Substitutions in a minibinder against CsgC

The target is the curli assembly protein CsgC from Salmonella arizonae.

Target sequence: ALSNQITFITTQQGDIYTVIPQVILSEPCVCQVQILSVRNGTWGQSHTQQKQTLSLPANQPIELSRLSVNISSEDSVKIILTVSNGQSLHLSQQWPSSAR

Starting binder sequence: MKINFTLTIEAKLGPEPFKIPLDSKYFDKFEKTKIGSKVKIKKEDGKYAEFIKKKEDDIVFYEYKKDNLYLRIELSN

The predicted pose of the binder on its target:
């Protein structure tokens, strides 16, 4: 069986970044999925939260959301994905992943 | 005039994905709105997303809550 993992697929077009959180599970899960984003810039800041219970299949990557933001040198952004079944399964990962 | 803000969220969590595009031209509209009043932002499907201007602890922010999506924006001076 494959290990449970979270990945973030990123693409860039100009200064616009598109970030797609994905999850791969070793077993099927009816899981709570939460995506938080925090973005700070000279203009101000924004916070987003997306949350839902999903029936996730095993052994394939599942795209959970798609966020597009422009990022200049003065901006910062953090995205956190959490996947939990309320019991023994709890996954959390952030993008950018520099704080692993 | 140097502020270049673009944010697009495609909420795919749930049965009805939707897309809320925001750019810096909405800042003037946000600033002119009275605290407690609504600001309507047109989504890509032509329907409107309603933000509420709020003030708590001397912080002014704009809040959207609907379905599985929460969005909060706080503008700097």

All structures and binding effects described here are computed, not measured.

The first variant carries A11I, in binder strand 1, where Ala11 only grazes target Gln50. The substitution is predicted to help binding, and this variant becomes the current lead. Ile11 packs against Gln50 and the binder shifts its pose: its Leu7 gains contact with target Val69, while its Asn68 loses a backbone pairing with target Lys51. The larger side chain probably fills space that alanine leaves empty, though the rearrangement may also contribute.

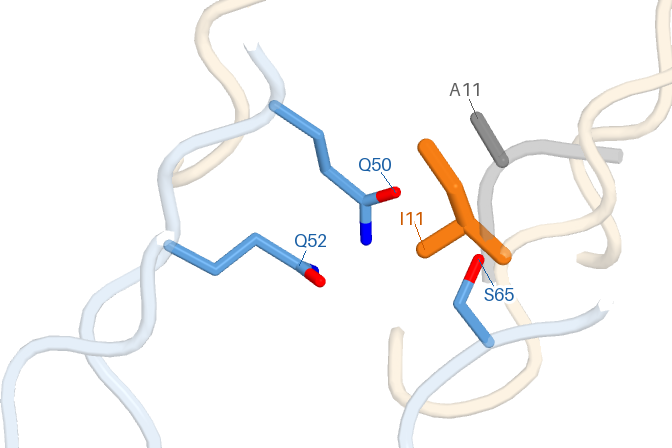
A11I with target Gln50, Gln52 and Ser65, showing the old side chain in gray, the new one in orange and target residues in blue. Dashes in these pictures mark polar contacts in a single prediction; some don't hold up in repeat predictions, and the text doesn't count them.

K12L changes the adjoining binder loop, where Lys12 forms a salt bridge with target Glu63 but lies near the like charge of target Arg66. Relative to the current lead, predicted binding improves, and K12L is kept. Leu12 lies against target Glu63, Leu64, Ser65 and Arg66, and its backbone hydrogen-bonds to that of Leu64. Closer packing and relief from charge repulsion seem to outweigh the lost salt bridge.

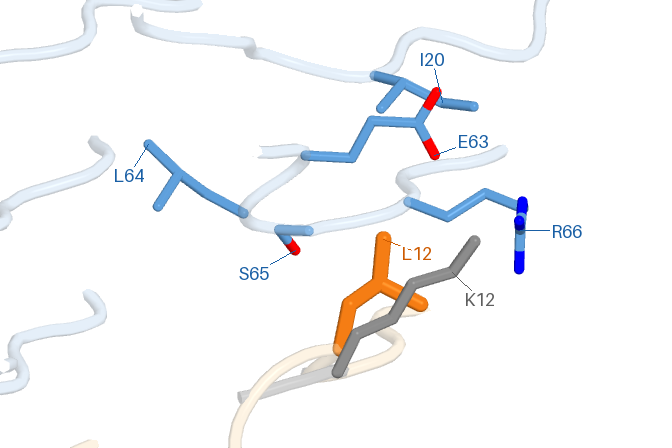
K12L with target Ile20 and Glu63 through Arg66.

The next variant combines L7E, Y26N and S37D. In the binder, Leu7 of strand 1 lightly brushes target Ser37, Thr48, Ser68 and Val69, while Tyr26 in helix 1 and the serine in strand 3 make no lasting target contact. Predicted affinity is slightly improved, and all three substitutions are carried forward. Glu7 forms a salt bridge with target Arg39 and rests against Val69; the other two sites still make no stable contact. The salt bridge is a tempting explanation, but this variant cannot separate the three effects.

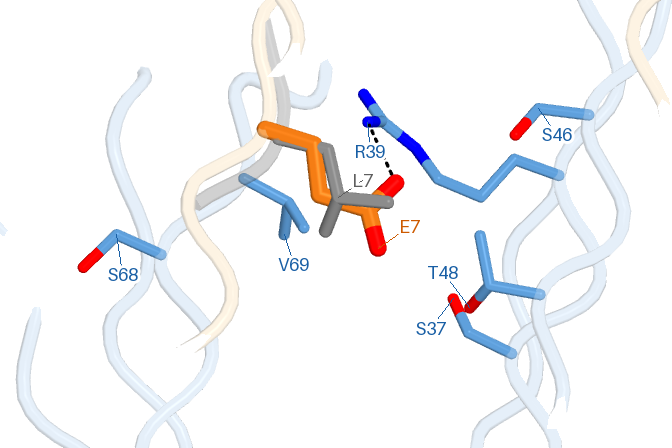
L7E with target Ser37, Arg39, Thr48, Ser68 and Val69.

S76E alters binder strand 6, where Ser76 pairs with the backbone of target Gln45 and also makes a side-chain hydrogen bond with it. In the prediction, this variant is probably indistinguishable from the current lead, which stays. Glu76 keeps the backbone pairing and loses the other bond, suggesting that the side-chain interaction is dispensable.

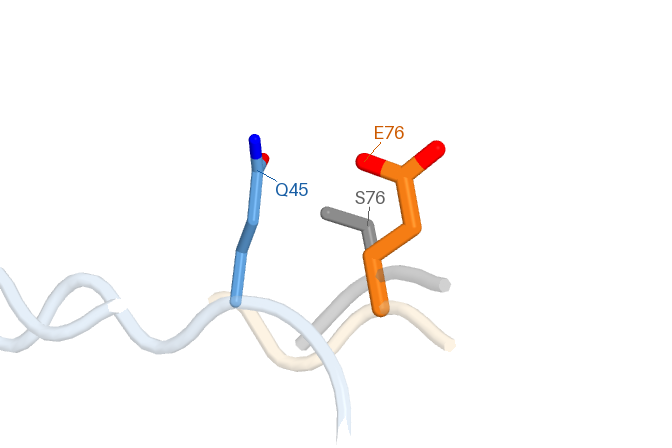
S76E beside target Gln45.

L71I, also in strand 6, replaces a leucine that packs against target Gln50. The substitution is computed to neither help nor hurt binding and is not adopted. Ile71 only skims target Gln49, and binder Ile9 loses its packing with target Leu67. These losses do not explain the even result.

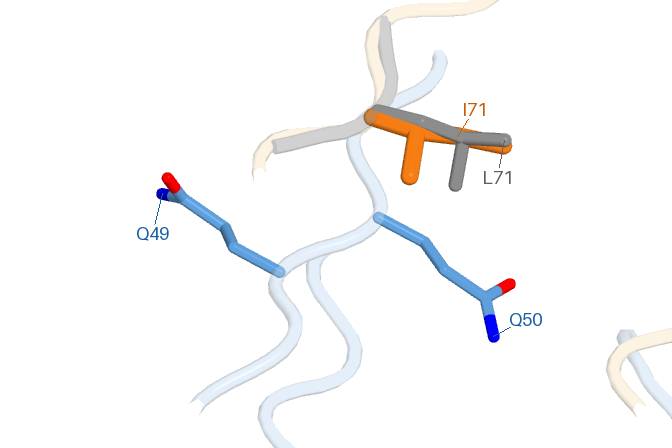
L71I with target Gln49 and Gln50.

T6D, N68Y and R72S come together. Binder Thr6, in strand 1, hydrogen-bonds to target Arg39 and Asn70; binder Asn68, in a loop, bonds to the backbone of target Thr53; and binder Arg72, in strand 6, pairs with the backbone of target Gln49. Predicted binding deteriorates sharply, and the current lead stands. The variant cannot be placed reliably on the target, so there are no new contacts to interpret, and no single substitution can be blamed.

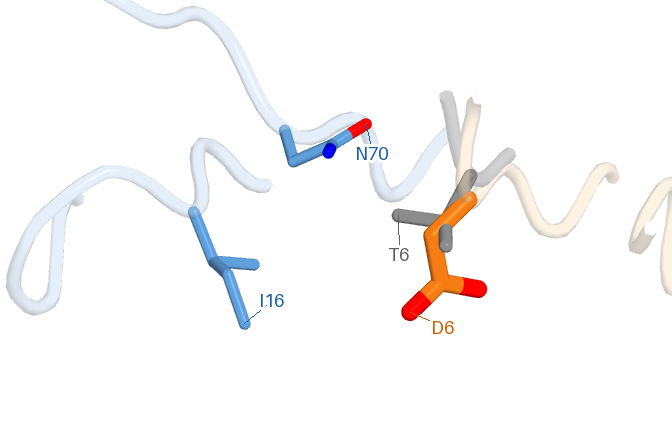
T6D with target Ile16 and Asn70.

E7L restores the binder's original leucine in place of Glu7, which bridges to target Arg39 and touches target Val69. Modelled affinity is essentially unchanged, and Glu7 stays. Leu7 packs against target Leu67, and binder Ile3 gains contact with target Trp43. Since this variant isolates position 7, the salt bridge appears to be worth little more than the nonpolar packing that replaces it. The earlier slight gain cannot be credited to L7E alone.

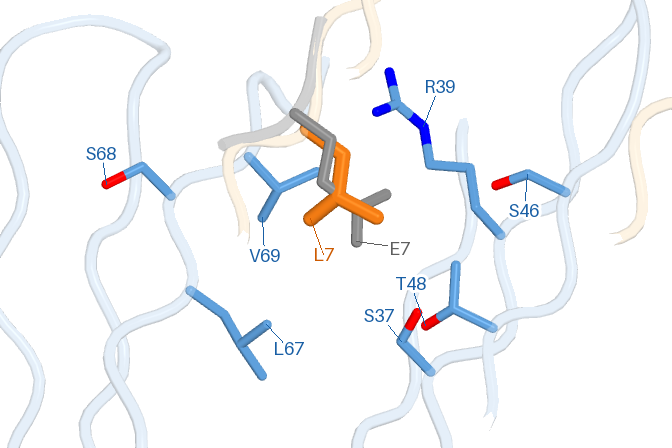
E7L with target Arg39, Leu67 and Val69.

L13G removes a binder loop side chain that packs against target Leu54, at a residue whose backbone bonds to target Gln52. Modelled binding is probably looser than that of the current lead, so Leu13 is retained. Gly13 makes only glancing contact with either partner, and binder Leu12 loses its packing with target Arg66. Glycine offers little nonpolar surface and makes loops more flexible, and either could account for the decline.

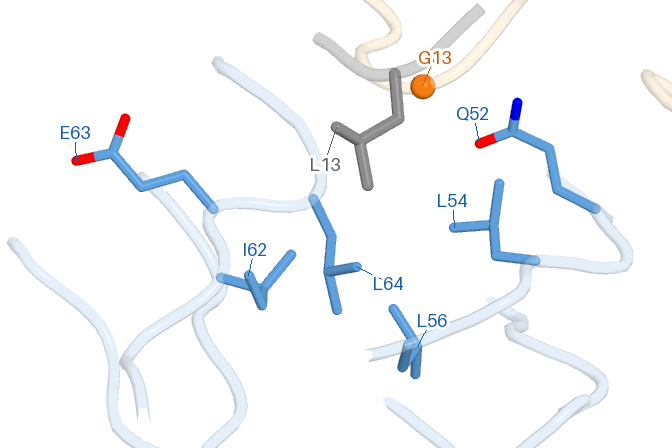
L13G with target Gln52, Leu54, Leu56, Ile62 and Leu64.

Y70T falls in binder strand 6, where Tyr70 both packs against target Lys51 and pairs with its backbone. The substitution makes no clear difference to predicted binding and is left out. Thr70 preserves the pairing without the packing, while binder Asn68 gains a backbone pairing with target Thr53. Threonine suits a beta strand, which may matter more here than an aromatic ring.

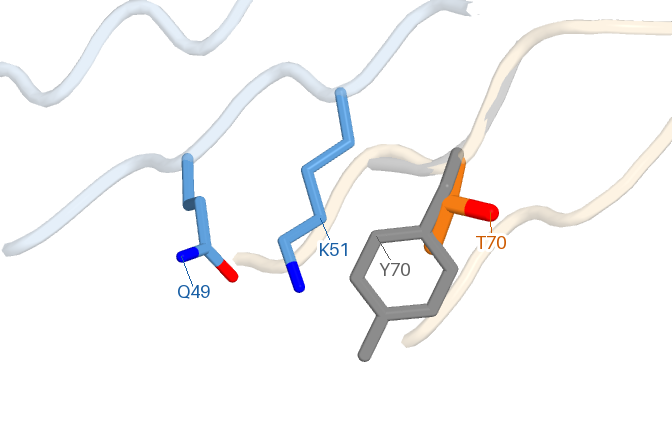
Y70T with target Gln49 and Lys51.

T8I changes binder Thr8, in strand 1, which pairs backbone to backbone with target Ser68. Against the current lead, computed binding holds steady, and Thr8 remains. Ile8 keeps the pairing and adds packing against Ser68. Extra nonpolar contact with a small polar residue apparently brings little.

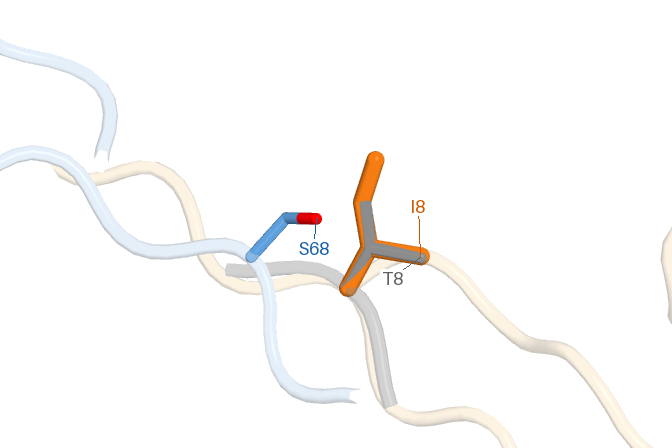
T8I beside target Ser68.

Another variant joins K2T, L12H and S76Y. Binder Lys2, in a loop, has no consistent target partner; binder Leu12 lies along target Glu63 through Arg66; and binder Ser76 bonds to target Gln45. Predicted affinity is reduced, and none of the three is kept. Thr2 still has no partner, and Tyr76 retains the backbone pairing while packing against Gln45. His12 touches the same residues as leucine but loses the backbone pairing with target Leu64. A poorer fit of the more polar ring is plausible, although the other substitutions may share responsibility.

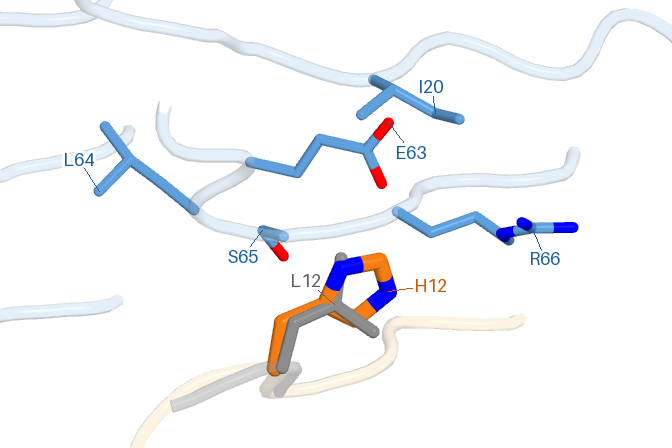
L12H with target Ile20 and Glu63 through Arg66.

L75T replaces a leucine of binder strand 6 that rests against target Ser46. Its predicted binding is probably no different from that of the current lead, which is retained. Thr75 still packs against Ser46, so a smaller, more polar residue seems adequate. Binder Glu7 meanwhile trades its salt bridge for hydrogen bonds to target Ser37 and Thr48, another sign that the bridge is replaceable.

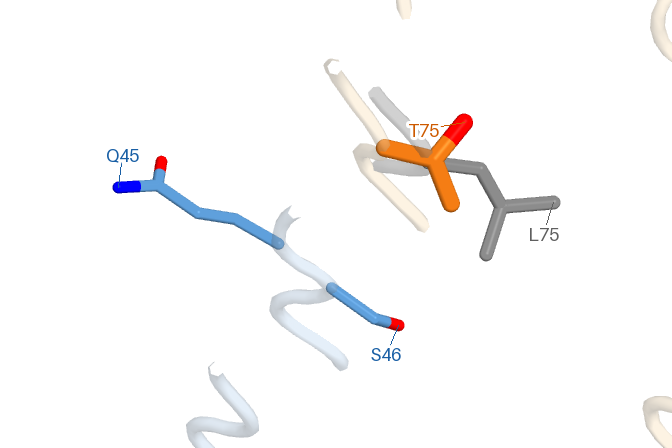
L75T with target Gln45 and Ser46.

T6I, K47E and L75I are tested as a set. Binder Thr6 bonds to target Arg39 and Asn70, binder Lys47 in strand 4 has no regular target contact, and binder Leu75 meets target Ser46. Together the substitutions are predicted to neither help nor hurt, and they are not carried forward. Ile6 keeps backbone bonds to both partners, Glu47 remains unengaged, and Ile75 only brushes target Gln45 and Ser46. The hydroxyl of Thr6 looks unnecessary, though opposing effects could be cancelling.

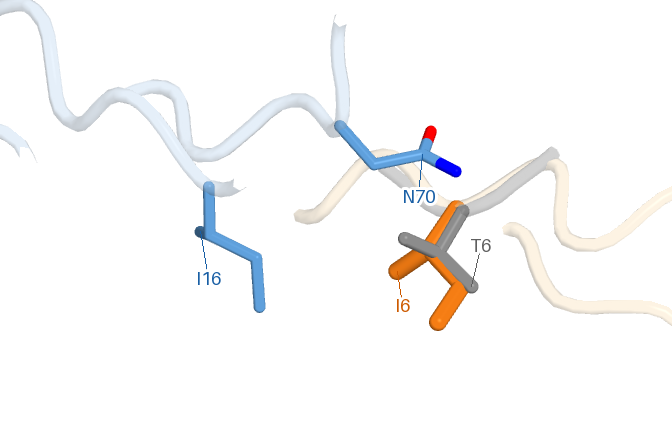
T6I with target Ile16 and Asn70.

L12S acts alone on binder Leu12, which packs along target Glu63 through Arg66 and pairs with the backbone of Leu64. Relative to the current lead, predicted binding deteriorates greatly, and leucine stays. Ser12 hydrogen-bonds to the Leu64 backbone but loses all that packing. Binder Leu13 gains contact with target Ile62 and Leu64, while binder Phe5 and Ile9 lose target Ser46 and Leu67, respectively. Taken with the lysine and histidine variants, this suggests that position 12 needs both bulk and nonpolar character.

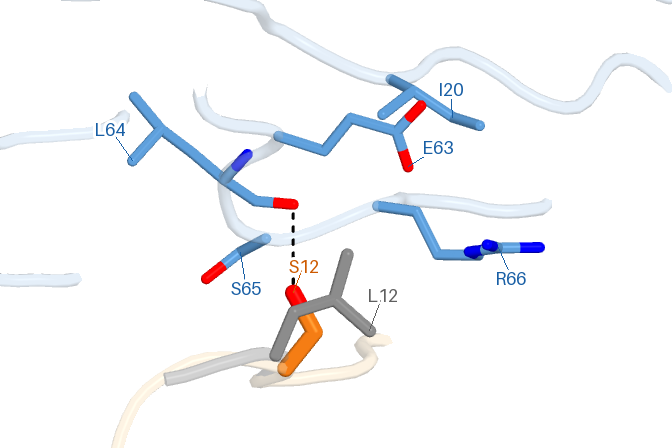
L12S with target Ile20 and Glu63 through Arg66.

E74Q removes the charge from Glu74 in binder strand 6, which packs against target His47 and pairs with its backbone. Expected affinity is about the same, and the current lead is unchanged. Gln74 preserves both interactions, so the negative charge probably contributes little.

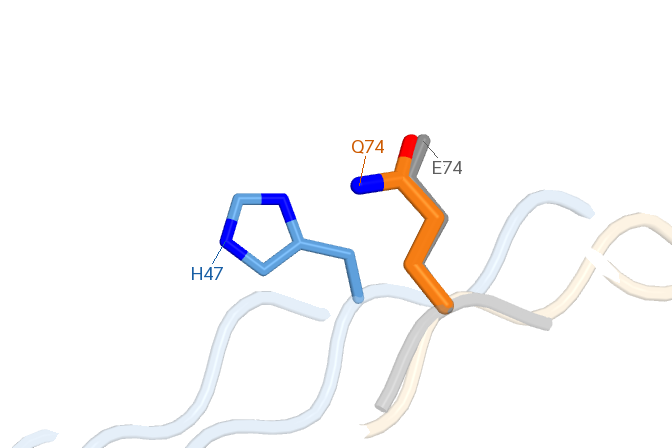
E74Q beside target His47.

E74S shortens the same binder side chain where it lies against target His47. The modelled variant is probably indistinguishable from the current lead, so Glu74 remains. Ser74 loses the packing but holds the backbone pairing. That bond is common to glutamate, glutamine and serine, and is likely the main contribution of this position.

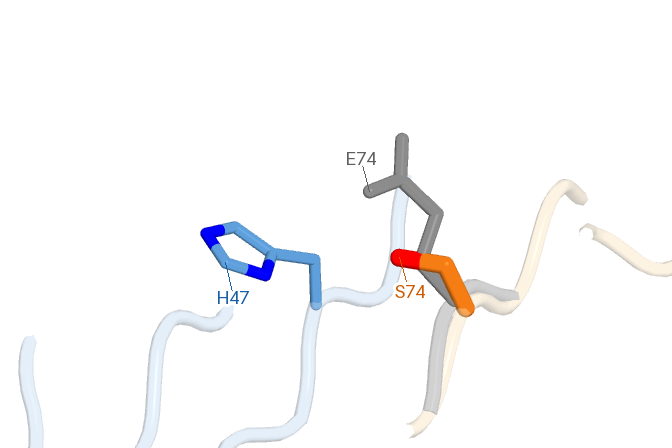
E74S beside target His47.

E7Y puts an aromatic ring in place of binder Glu7, the partner of target Arg39 and Val69. The substitution is predicted to hurt binding and is discarded. Tyr7 hydrogen-bonds to target Ser37 and packs against it and Val69, with no salt bridge. Binder Met1, Ile3 and Phe27 gain contact with target Trp43, but binder Phe5, Thr6 and Asn68 give up interactions. Lost charge alone is an unlikely cause, because leucine is tolerated here. The bulky ring may instead disturb how the neighboring residues sit.

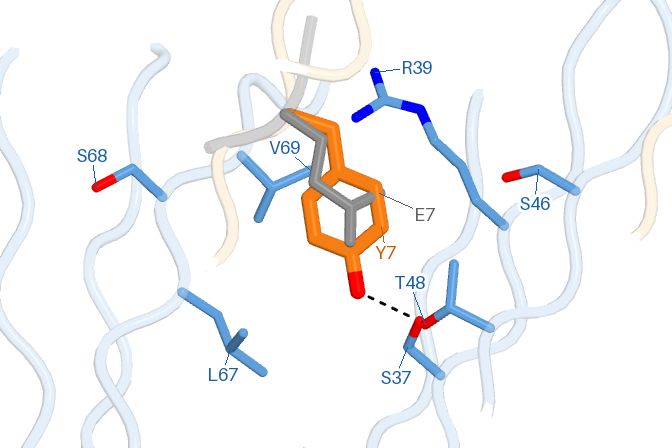
E7Y with target Ser37, Arg39, Ser46 and Val69.

The best design overall is the third variant, which carries A11I, K12L, L7E, Y26N and S37D. It is predicted to bind far better than the starting design, and its interface is modelled with confidence.

Final binder sequence: MKINFTETIEILLGPEPFKIPLDSKNFDKFEKTKIGDKVKIKKEDGKYAEFIKKKEDDIVFYEYKKDNLYLRIELSN

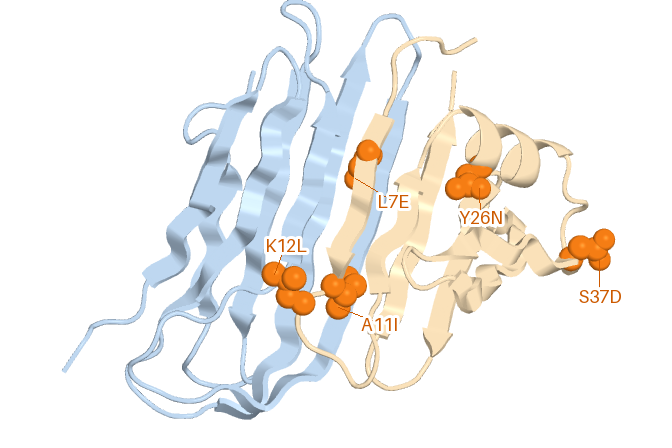
The final complex, with the target in pale blue, the binder in pale orange and side chains that differ from the start as orange spheres.

The predictions favor a binder that pairs with two target strands. Binder Thr8, Glu10 and Leu12 match the backbones of target Ser68, Arg66 and Leu64, while binder Tyr70, Arg72, Glu74 and Ser76 match those of target Lys51, Gln49, His47 and Gln45. Single substitutions at binder positions 8, 70, 74 and 76 preserve this pairing and have little effect, so these sites seem chiefly to need residues compatible with a strand. Positions 71 and 75 also tolerate the replacements tried. Binder Phe5 and Ile9 supply packing, and Glu10 forms a salt bridge with target Arg66, but their side-chain preferences are untested.

The clearest preferences lie where binder strand 1 runs into its loop. The predictions favor isoleucine over alanine at position 11 against target Gln50, leucine at 12 along target Glu63 through Arg66, and leucine at 13 against target Leu54. Sizeable aliphatic side chains suit this patch even though much of it is polar, probably because long polar side chains also offer carbon surface to pack against. Binder position 7 accepts either glutamate or leucine.

The predictions argue against serine or lysine at binder position 12, and possibly histidine, as well as glycine at 13, tyrosine at 7, and the combination of T6D, N68Y and R72S. They favor keeping both strands paired and filling positions 11 to 13 with substantial nonpolar side chains.